# Supplementary Note: Edits to a Nanobody Facing the BetR Domain-Containing Protein of *Nocardia puris*

## The site and the starting design

Arg67 is the most distinctive residue of this site: a positive charge on a helix, followed closely by the acids Asp70, Asp71 and Glu74. Beside it lies a nonpolar patch formed by Ala13, Leu16, Ala17, Ile63 and Phe68, with Asp12 at its edge. A binder here has to deal with charge of both signs and with a greasy surface.

The target is the BetR domain-containing protein from *Nocardia puris*; the sequence shown may be one domain of it.

Target sequence: MIMDPIDRSTADAVLLAIRQAGQTQKAVRVAVGIPPTTWRNRVRGIRSFRAHELVRIARHLHIPPGRFLDDLVESVR

The binder is a nanobody, numbered sequentially along the chain shown rather than by an antibody scheme.

Starting design: EVQLQASGGGLVQAGGSLRLSCAASRSIESFNRMGWYRQAPGKQRELVASITFFERTKYPDSVKGRFAISRDNAENTVYLQMNSLKPEDTAVYYCNTRDSGGREFWGQGTQVTVSS

Structure prediction before any mutation:
Amino acid sequence: MIMDPIDRSTADAVLLAIRQAGQTQKAVRVAVGIPPTTWRNRVRGIRSFRAHELVRIARHLHIPPGRFLDDLVESVR
Amino acid sequence: EVQLQASGGGLVQAGGSLRLSCAASRSIESFNRMGWYRQAPGKQRELVASITFFERTKYPDSVKGRFAISRDNAENTVYLQMNSLKPEDTAVYYCNTRDSGGREFWGQGTQVTVSS
Repeated sequence: MIMDPIDRSTADAVLLAIRQAGQTQKAVRVAVGIPPTTWRNRVRGIRSFRAHELVRIARHLHIPPGRFLDDLVESVR
Repeated sequence: EVQLQASGGGLVQAGGSLRLSCAASRSIESFNRMGWYRQAPGKQRELVASITFFERTKYPDSVKGRFAISRDNAENTVYLQMNSLKPEDTAVYYCNTRDSGGREFWGQGTQVTVSS
């Protein structure tokens, strides 16, 4: 399966943010309403996170919603 | 306004190690990216390490495997661990940050001199 490096990088940032917040992936996906299969494909980098998914994750974790985008921009510079 | 204070430079023999510190006047959690640059006399300033808010790191091939950047949010400090130092690593080292608005802040340099 061919995975986009950007999708992999985004998934890594989400997983790191969840760990930094002291939460579990299950707690986050349940809180933001992402089904288990959809979540699995997102965090494995198979499918891109949608913008509204990242916003809801960020709000649940109490970080600025733009932080995922900013982090990605800095990682590819 | 953000103040960055770089320290830890000095004279070291080739093969030695140094750890540079960059202390920020406000929480480093407010920065999207922090990094270290170096400039030797007559050369352009070059990136030697960067770390993003989510702790993703980047290194040029010239230092990869020898230098490691890290951050300590509790101390508002970013570190650069430099191992296996070579004379060509001799330079003034600067720390730099970028905030969410894209503004860049630079610290004063700290001299690193590696003797053969």

Structures and outcomes alike are computed, not measured: each change in binding is a structure prediction model's judgment of that variant's interface.

In the starting design, Phe54 in CDR2 covers the nonpolar patch, Arg56 in CDR2 forms a salt bridge with Asp71, and Arg33 in CDR1 and Arg98 in CDR3 each form one with Glu74. Below, each candidate is compared with the parent, the best design so far.

## Phe54→Val

Phe54 sits in CDR2. In the parent it packs against the target's Ala13, Leu16, Ala17, Ile63, Arg67, Phe68 and Asp71, and its backbone hydrogen-bonds to Asp71. This candidate replaces it with valine.

The edit is predicted to diminish binding, and the parent stays. The model finds no reliable placement for Val54, so no new contacts can be read. Valine is still nonpolar but much smaller, so it probably covers too little of the patch.

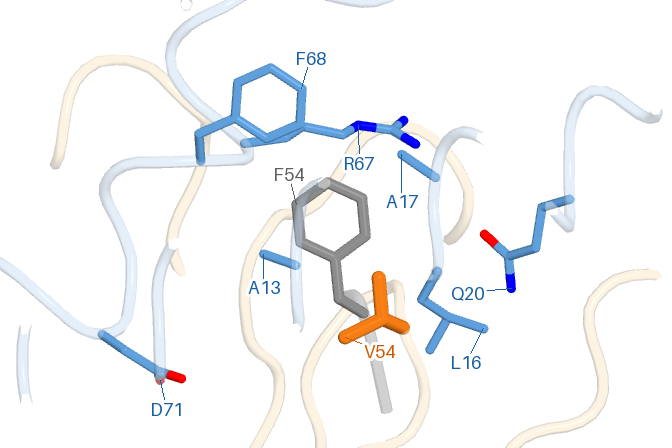
Close-up of Phe54→Val, with the old side chain in gray, the new one in orange and target residues including Ala13, Leu16, Phe68 and Asp71 in blue. Throughout, dashed lines are the polar contacts of just the one model drawn; the text counts only contacts that most of the models share.

## Ser30→Asp, Arg56→Thr, Lys58→Asn and Gly101→Phe

Four edits arrive together. Ser30 (CDR1) and Gly101 (CDR3) have no steady contact with the target. In CDR2, Arg56 hydrogen-bonds to Ser9, packs against Ser9 and Ser75, and forms a salt bridge with Asp71, while the Lys58 side chain hydrogen-bonds to the backbone of Arg77.

Together they are predicted to diminish binding, so the parent is kept. None of the four new residues is placed with confidence. Threonine has no charge to offer Asp71, which may contribute, but the edits are not separated.

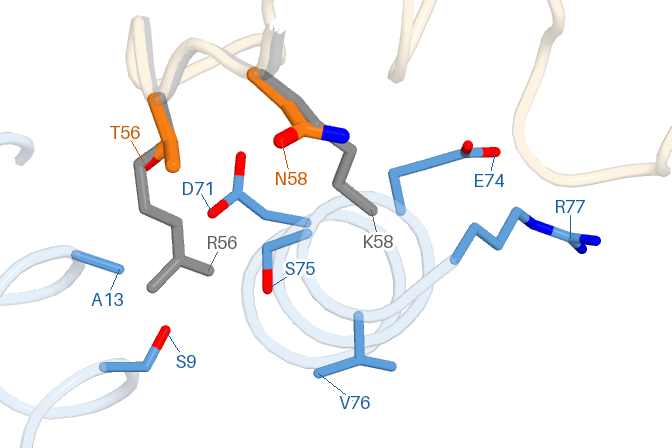
Close-up of Arg56→Thr and Lys58→Asn, laid onto the earlier design's pose, with target residues including Ser9, Asp71, Ser75 and Arg77.

## Phe54→Leu

The same CDR2 position is edited again, from the phenylalanine that spans the nonpolar patch to leucine.

This candidate is predicted to boost binding and becomes the new parent. Leu54 packs against fewer residues: Ala13, Ala17 and Asp71. Around it, the Phe53 backbone gains a hydrogen bond to Gln20, and Arg56 now forms salt bridges with both Asp12 and Asp71, though it gives up some contact with Ser9. Asn32 loses its hydrogen bond to Asp70. The gain may come from Arg56's positive charge meeting two acids instead of one, since the contacts of residue 54 alone do not explain it.

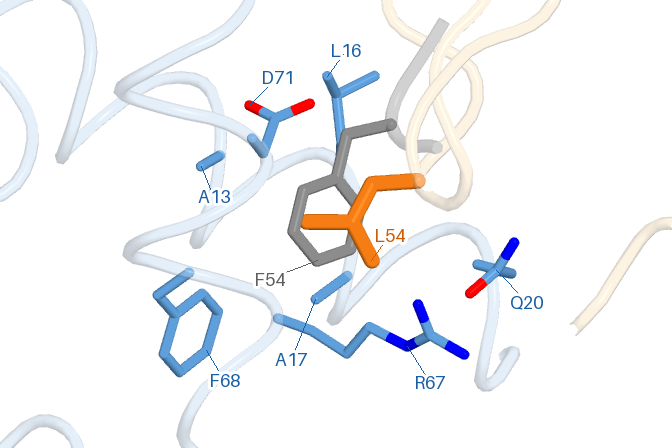
Close-up of Phe54→Leu, with target residues including Ala13, Ala17, Phe68 and Asp71.

## Phe53→Trp and Ser100→Arg

Phe53, in CDR2, packs against Arg67 and makes a backbone hydrogen bond to Gln20. Ser100, in CDR3, has no steady contact with the target. The candidate changes both.

The pair is predicted to boost binding and is carried forward. Trp53 packs against Ile63 as well as Arg67. Arg100 forms a salt bridge with Asp70 and packs against Arg67, despite the like charges lying close together. Lys58 loses its hydrogen bonds to the backbones of Glu74 and Ser75. The new charge pairing with Asp70 is a plausible source of the gain, but the two edits are not tested apart.

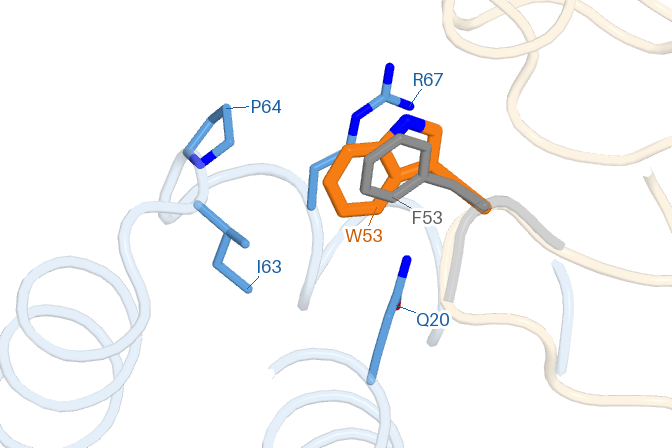
Close-up of Phe53→Trp, with target residues Gln20, Ile63, Pro64 and Arg67.

## Phe31→Leu, Asn32→Leu, Trp53→Leu and Leu54→Phe

In the parent, Phe31 (CDR1) only grazes Arg67, whereas its neighbor Asn32 hydrogen-bonds to Arg67 and packs against Asp70 and Glu74. In CDR2, Trp53 packs against Ile63 and Arg67, and Leu54 against Ala13, Ala17, Phe68 and Asp71. All four change at once.

The combination is predicted to diminish binding sharply, and the parent stands. The model cannot settle any of the new side chains. Leucine at 32 cannot hydrogen-bond through its side chain beside these charged residues, which is one likely cost among several that cannot be told apart.

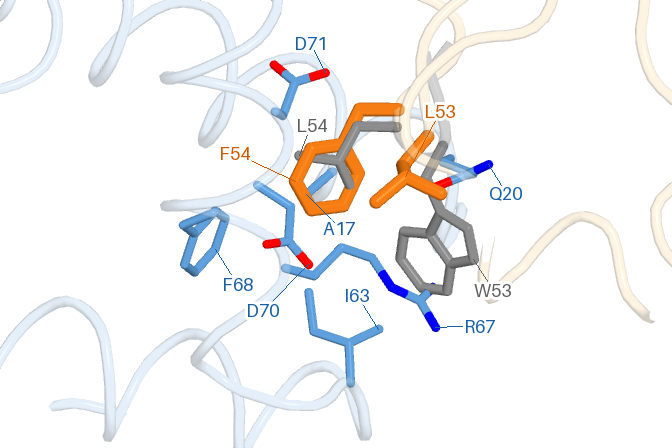
Close-up of Leu54→Phe and Trp53→Leu, with target residues including Ala17, Ile63, Arg67 and Phe68.

## Ser30→Gln and Phe31→Gln

Both edits fall in CDR1, where Ser30 and Phe31 each make only marginal contact with Arg67.

Predicted binding is about unchanged, so the parent is retained. Both glutamines stay at the margin of Arg67. Nearby, Asn32 trades its hydrogen bond to Arg67 for others to Glu74 and the backbone of Asp70, and Arg100 also packs against Asp70. The small effect fits positions that contribute little contact before or after.

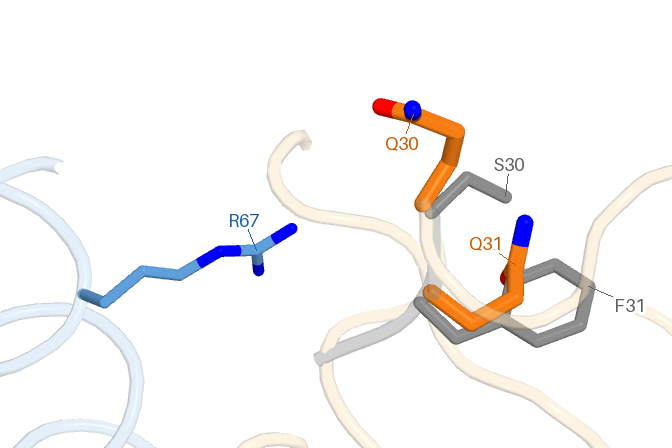
Close-up of Ser30→Gln and Phe31→Gln, with target residue Arg67.

## Glu29→Phe, Arg33→Tyr, Leu54→Gln and Arg100→Leu

This candidate edits all three loops. Glu29 (CDR1) makes a backbone hydrogen bond to Arg67, Arg33 (CDR1) packs against Glu74, Leu54 (CDR2) lies on the nonpolar patch, and Arg100 (CDR3) holds its salt bridge with Asp70.

Binding is predicted to diminish greatly, leaving the parent in place. No dependable position emerges for any of the four replacements. Polar glutamine suits the nonpolar patch poorly and leucine cannot pair with Asp70; either may matter, but the blame cannot be divided.

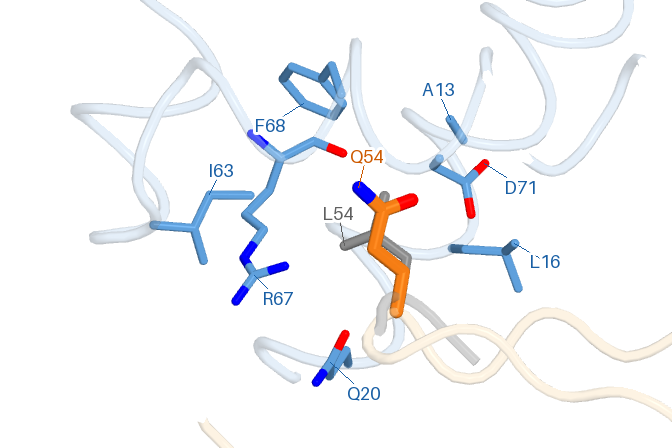
Close-up of Leu54→Gln, laid onto the earlier design's pose, with target residues including Ala13, Leu16, Ile63 and Phe68.

## Ser30→Pro and Leu54→Ile

Ser30 brushes Arg67 from CDR1; Leu54 packs against Ala13, Ala17, Phe68 and Asp71 from CDR2. They become proline and isoleucine.

A large loss follows: the pair is predicted to diminish binding strongly, and the parent is unchanged. Pro30 still only brushes Arg67, but Ile54 packs against Asp71 alone. Arg100 shifts its packing from Arg67 to Asp70. Isoleucine matches leucine in size and polarity, so its different shape may be what costs it the patch, though proline's share is unknown.

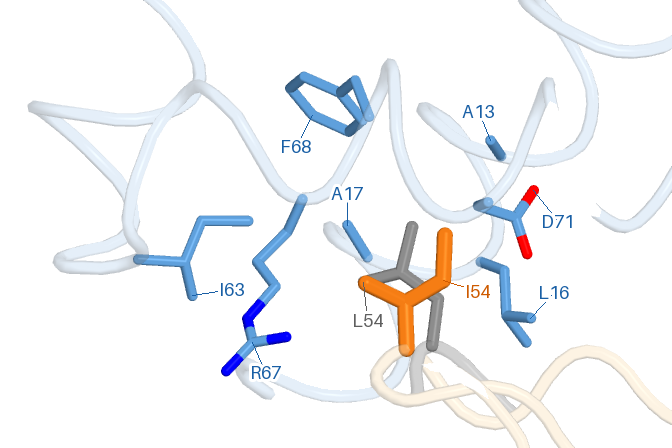
Close-up of Leu54→Ile, with target residues including Ala13, Ala17, Phe68 and Asp71.

## Glu29→Lys and Leu54→Met

Here the CDR1 residue whose backbone hydrogen-bonds to Arg67 changes from an acid to a base, while Leu54 on the nonpolar patch becomes methionine.

The two edits are predicted to diminish binding by a wide margin, and the parent is kept. Neither new residue has a trustworthy position. Lysine brings a positive charge toward the already positive Arg67, a possible cause, but methionine's part is not isolated.

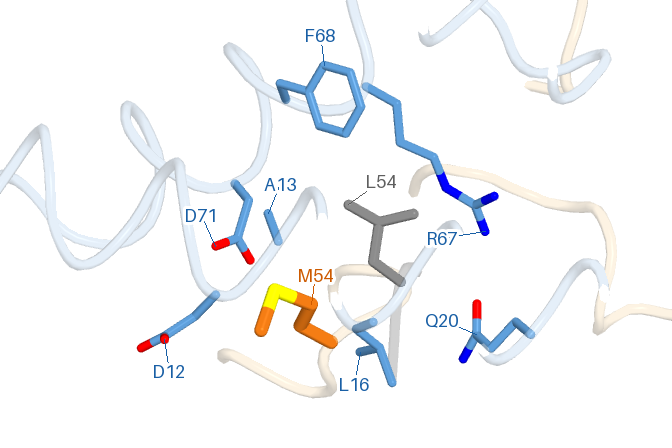
Close-up of Leu54→Met, with target residues including Asp12, Ala13, Leu16 and Phe68.

## Ser30→Gln

This candidate makes a single CDR1 edit at a residue with only slight contact with Arg67.

It is predicted to leave binding about the same, and the parent remains. Gln30 touches Arg67 as lightly as serine does, which probably explains the lack of effect.

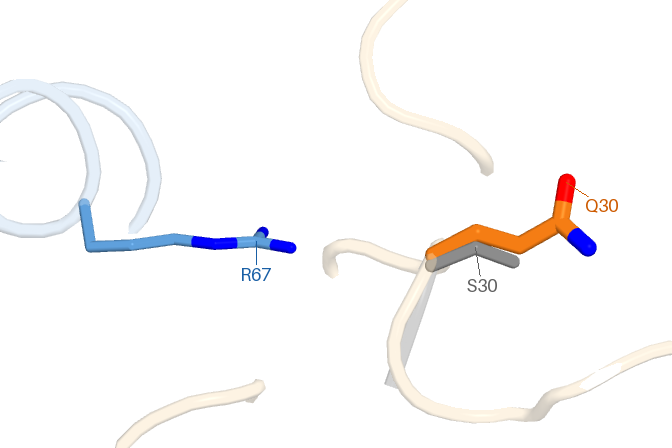
Close-up of Ser30→Gln, with target residue Arg67.

## Arg98→Pro and Arg100→His

Both edits are in CDR3. Arg98 forms a salt bridge with Glu74 and packs against Arg77, a like charge; Arg100 forms a salt bridge with Asp70 and packs against Arg67.

The pair is predicted to diminish binding severely, so the parent holds. Neither replacement is placed with confidence. Proline cannot supply the charge that pairs with Glu74, and histidine is a weaker base than arginine, so poorer charge pairing is the likely reason.

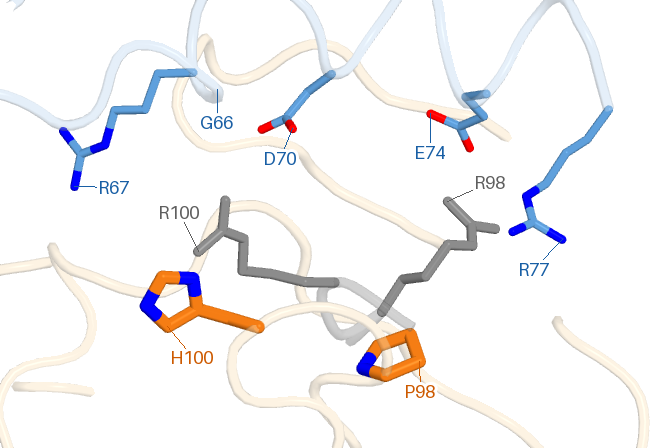
Close-up of Arg100→His and Arg98→Pro, with target residues including Arg67, Asp70, Glu74 and Arg77.

## Phe31→Gln

Phe31, at the margin of Arg67 in CDR1, is edited alone.

Predicted binding barely moves, and the parent is retained. Gln31 stays just as marginal. Asn32 gains a hydrogen bond to the backbone of Asp70 but stops packing against Glu74, where Arg98 now packs; Arg100 adds packing against Asp70. An aromatic ring seems unnecessary at a position with so little contact.

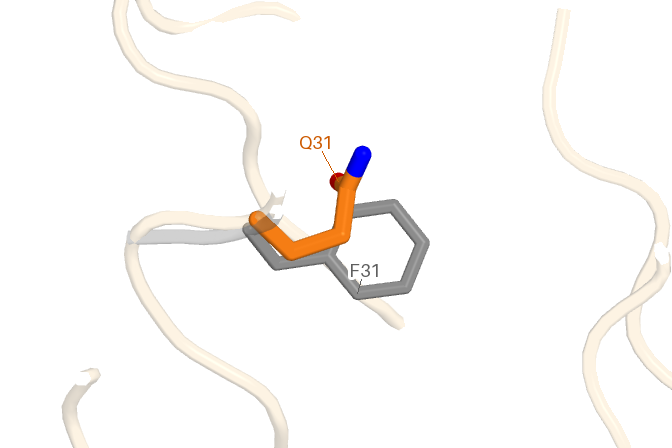
Close-up of Phe31→Gln, with no target residue close enough to be drawn.

## Arg100→Gln

This single edit tests the CDR3 arginine that pairs with Asp70 and packs against Arg67.

It is predicted to diminish binding heavily, and the parent survives. Gln100 makes only faint contact with Arg67 and Asp70. Trp53 gains a hydrogen bond to the backbone of Arg67 and packing against Asp71, but Thr52 loses Glu74 and Leu54 loses Phe68. Glutamine is polar but uncharged, so the missing salt bridge is the likely cause.

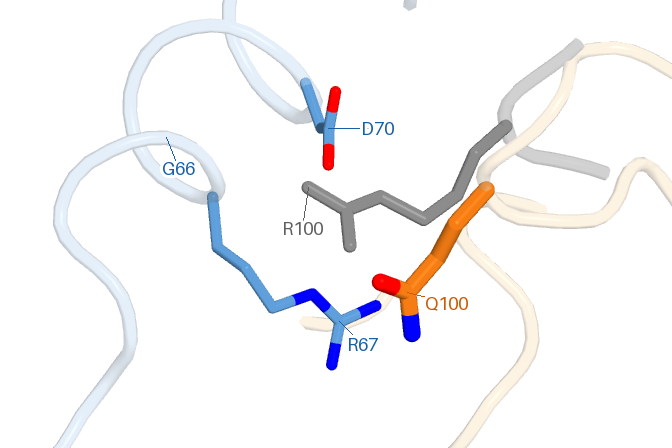
Close-up of Arg100→Gln, with target residues Gly66, Arg67 and Asp70.

## Asn32→Tyr and Arg56→Gln

Asn32 (CDR1) hydrogen-bonds to Arg67 and packs against Asp70 and Glu74. Arg56 (CDR2) forms salt bridges with Asp12 and Asp71, hydrogen-bonds to the backbone of Ser9, and packs against Leu16 and Ser75.

Together these edits are predicted to diminish binding markedly, and the parent stays. The model commits to no position for either new residue. Uncharged glutamine cannot replace the two salt bridges, a likely cost, though tyrosine's effect is not separated.

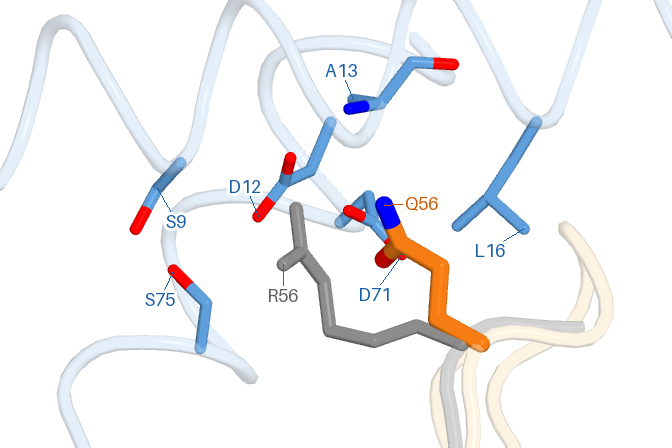
Close-up of Arg56→Gln, laid onto the earlier design's pose, with target residues including Ser9, Asp12, Asp71 and Ser75.

## Ser30→Gln, Phe31→Gln, Arg33→Phe and Glu55→Asp

The two CDR1 glutamines return with two further edits. Arg33 (CDR1) packs against Glu74, and Glu55 (CDR2) lies at the fringe of Leu16 and Gln20.

The set is predicted to boost binding and becomes the parent. Phe33 still packs against Glu74, and Asp55 hydrogen-bonds to Gln20. The backbone hydrogen bond to Arg67 passes from Glu29 to Gln30, and Asn32 bonds to the backbone of Asp70. Because the glutamine pair alone changes little, the gain probably depends on Phe33, Asp55 or both.

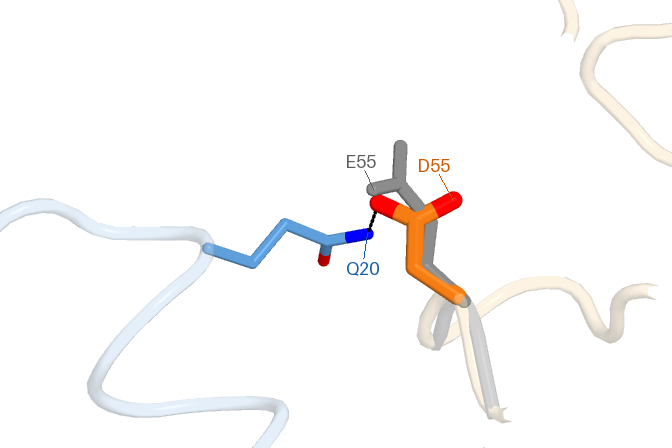
Close-up of Glu55→Asp, with target residue Gln20.

## Phe33→Pro and Arg100→Leu

Phe33 (CDR1) packs against Glu74, and Arg100 (CDR3) pairs with Asp70 while packing against Arg67 and Asp70. Both are replaced.

The candidate is predicted to diminish binding profoundly, and the parent is not displaced. Neither new residue finds a confident position. Leucine has no charge for Asp70, which probably hurts, but proline's contribution is unresolved.

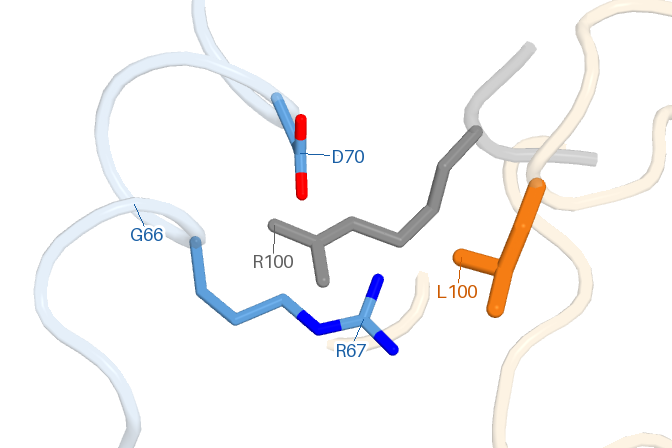
Close-up of Arg100→Leu, laid onto the earlier design's pose, with target residues Gly66, Arg67 and Asp70.

## The best design

The best design is the candidate carrying Gln30, Gln31, Phe33 and Asp55 on top of Trp53, Leu54 and Arg100. Its predicted binding is far better than that of the starting design.

Final design: EVQLQASGGGLVQAGGSLRLSCAASRSIEQQNFMGWYRQAPGKQRELVASITWLDRTKYPDSVKGRFAISRDNAENTVYLQMNSLKPEDTAVYYCNTRDRGGREFWGQGTQVTVSS

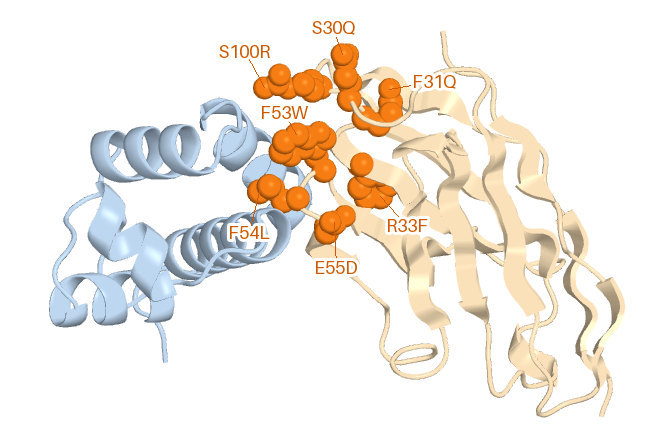
The whole final complex, with the target in pale blue, the binder in pale orange and the side chains that differ from the start as orange spheres.

## What this target wants from a binder

The predictions favor arginine opposite the acids. At 100 the evidence is clearest: glutamine alone costs a great deal, and histidine and leucine appear only in losing combinations. Arg56, facing Asp12 and Asp71, and Arg98, facing Glu74, look similarly important, but their replacements are never tested alone.

At 54, the nonpolar patch favors leucine. It outperforms phenylalanine, which in turn outperforms valine; isoleucine, methionine and glutamine all fail in company with other edits. Tryptophan at 53 suits Ile63 and Arg67, though its benefit is not separated from that of Arg100.

Asn32 is best kept as a small polar residue, since leucine and tyrosine there occur only in losing sets. Phe33 and Asp55 belong to the best design, with their shares unresolved. Positions 30 and 31 tolerate glutamine and offer little by themselves. The predictions advise against removing positive charge near Asp70 and, less certainly, against adding it at 29 near Arg67.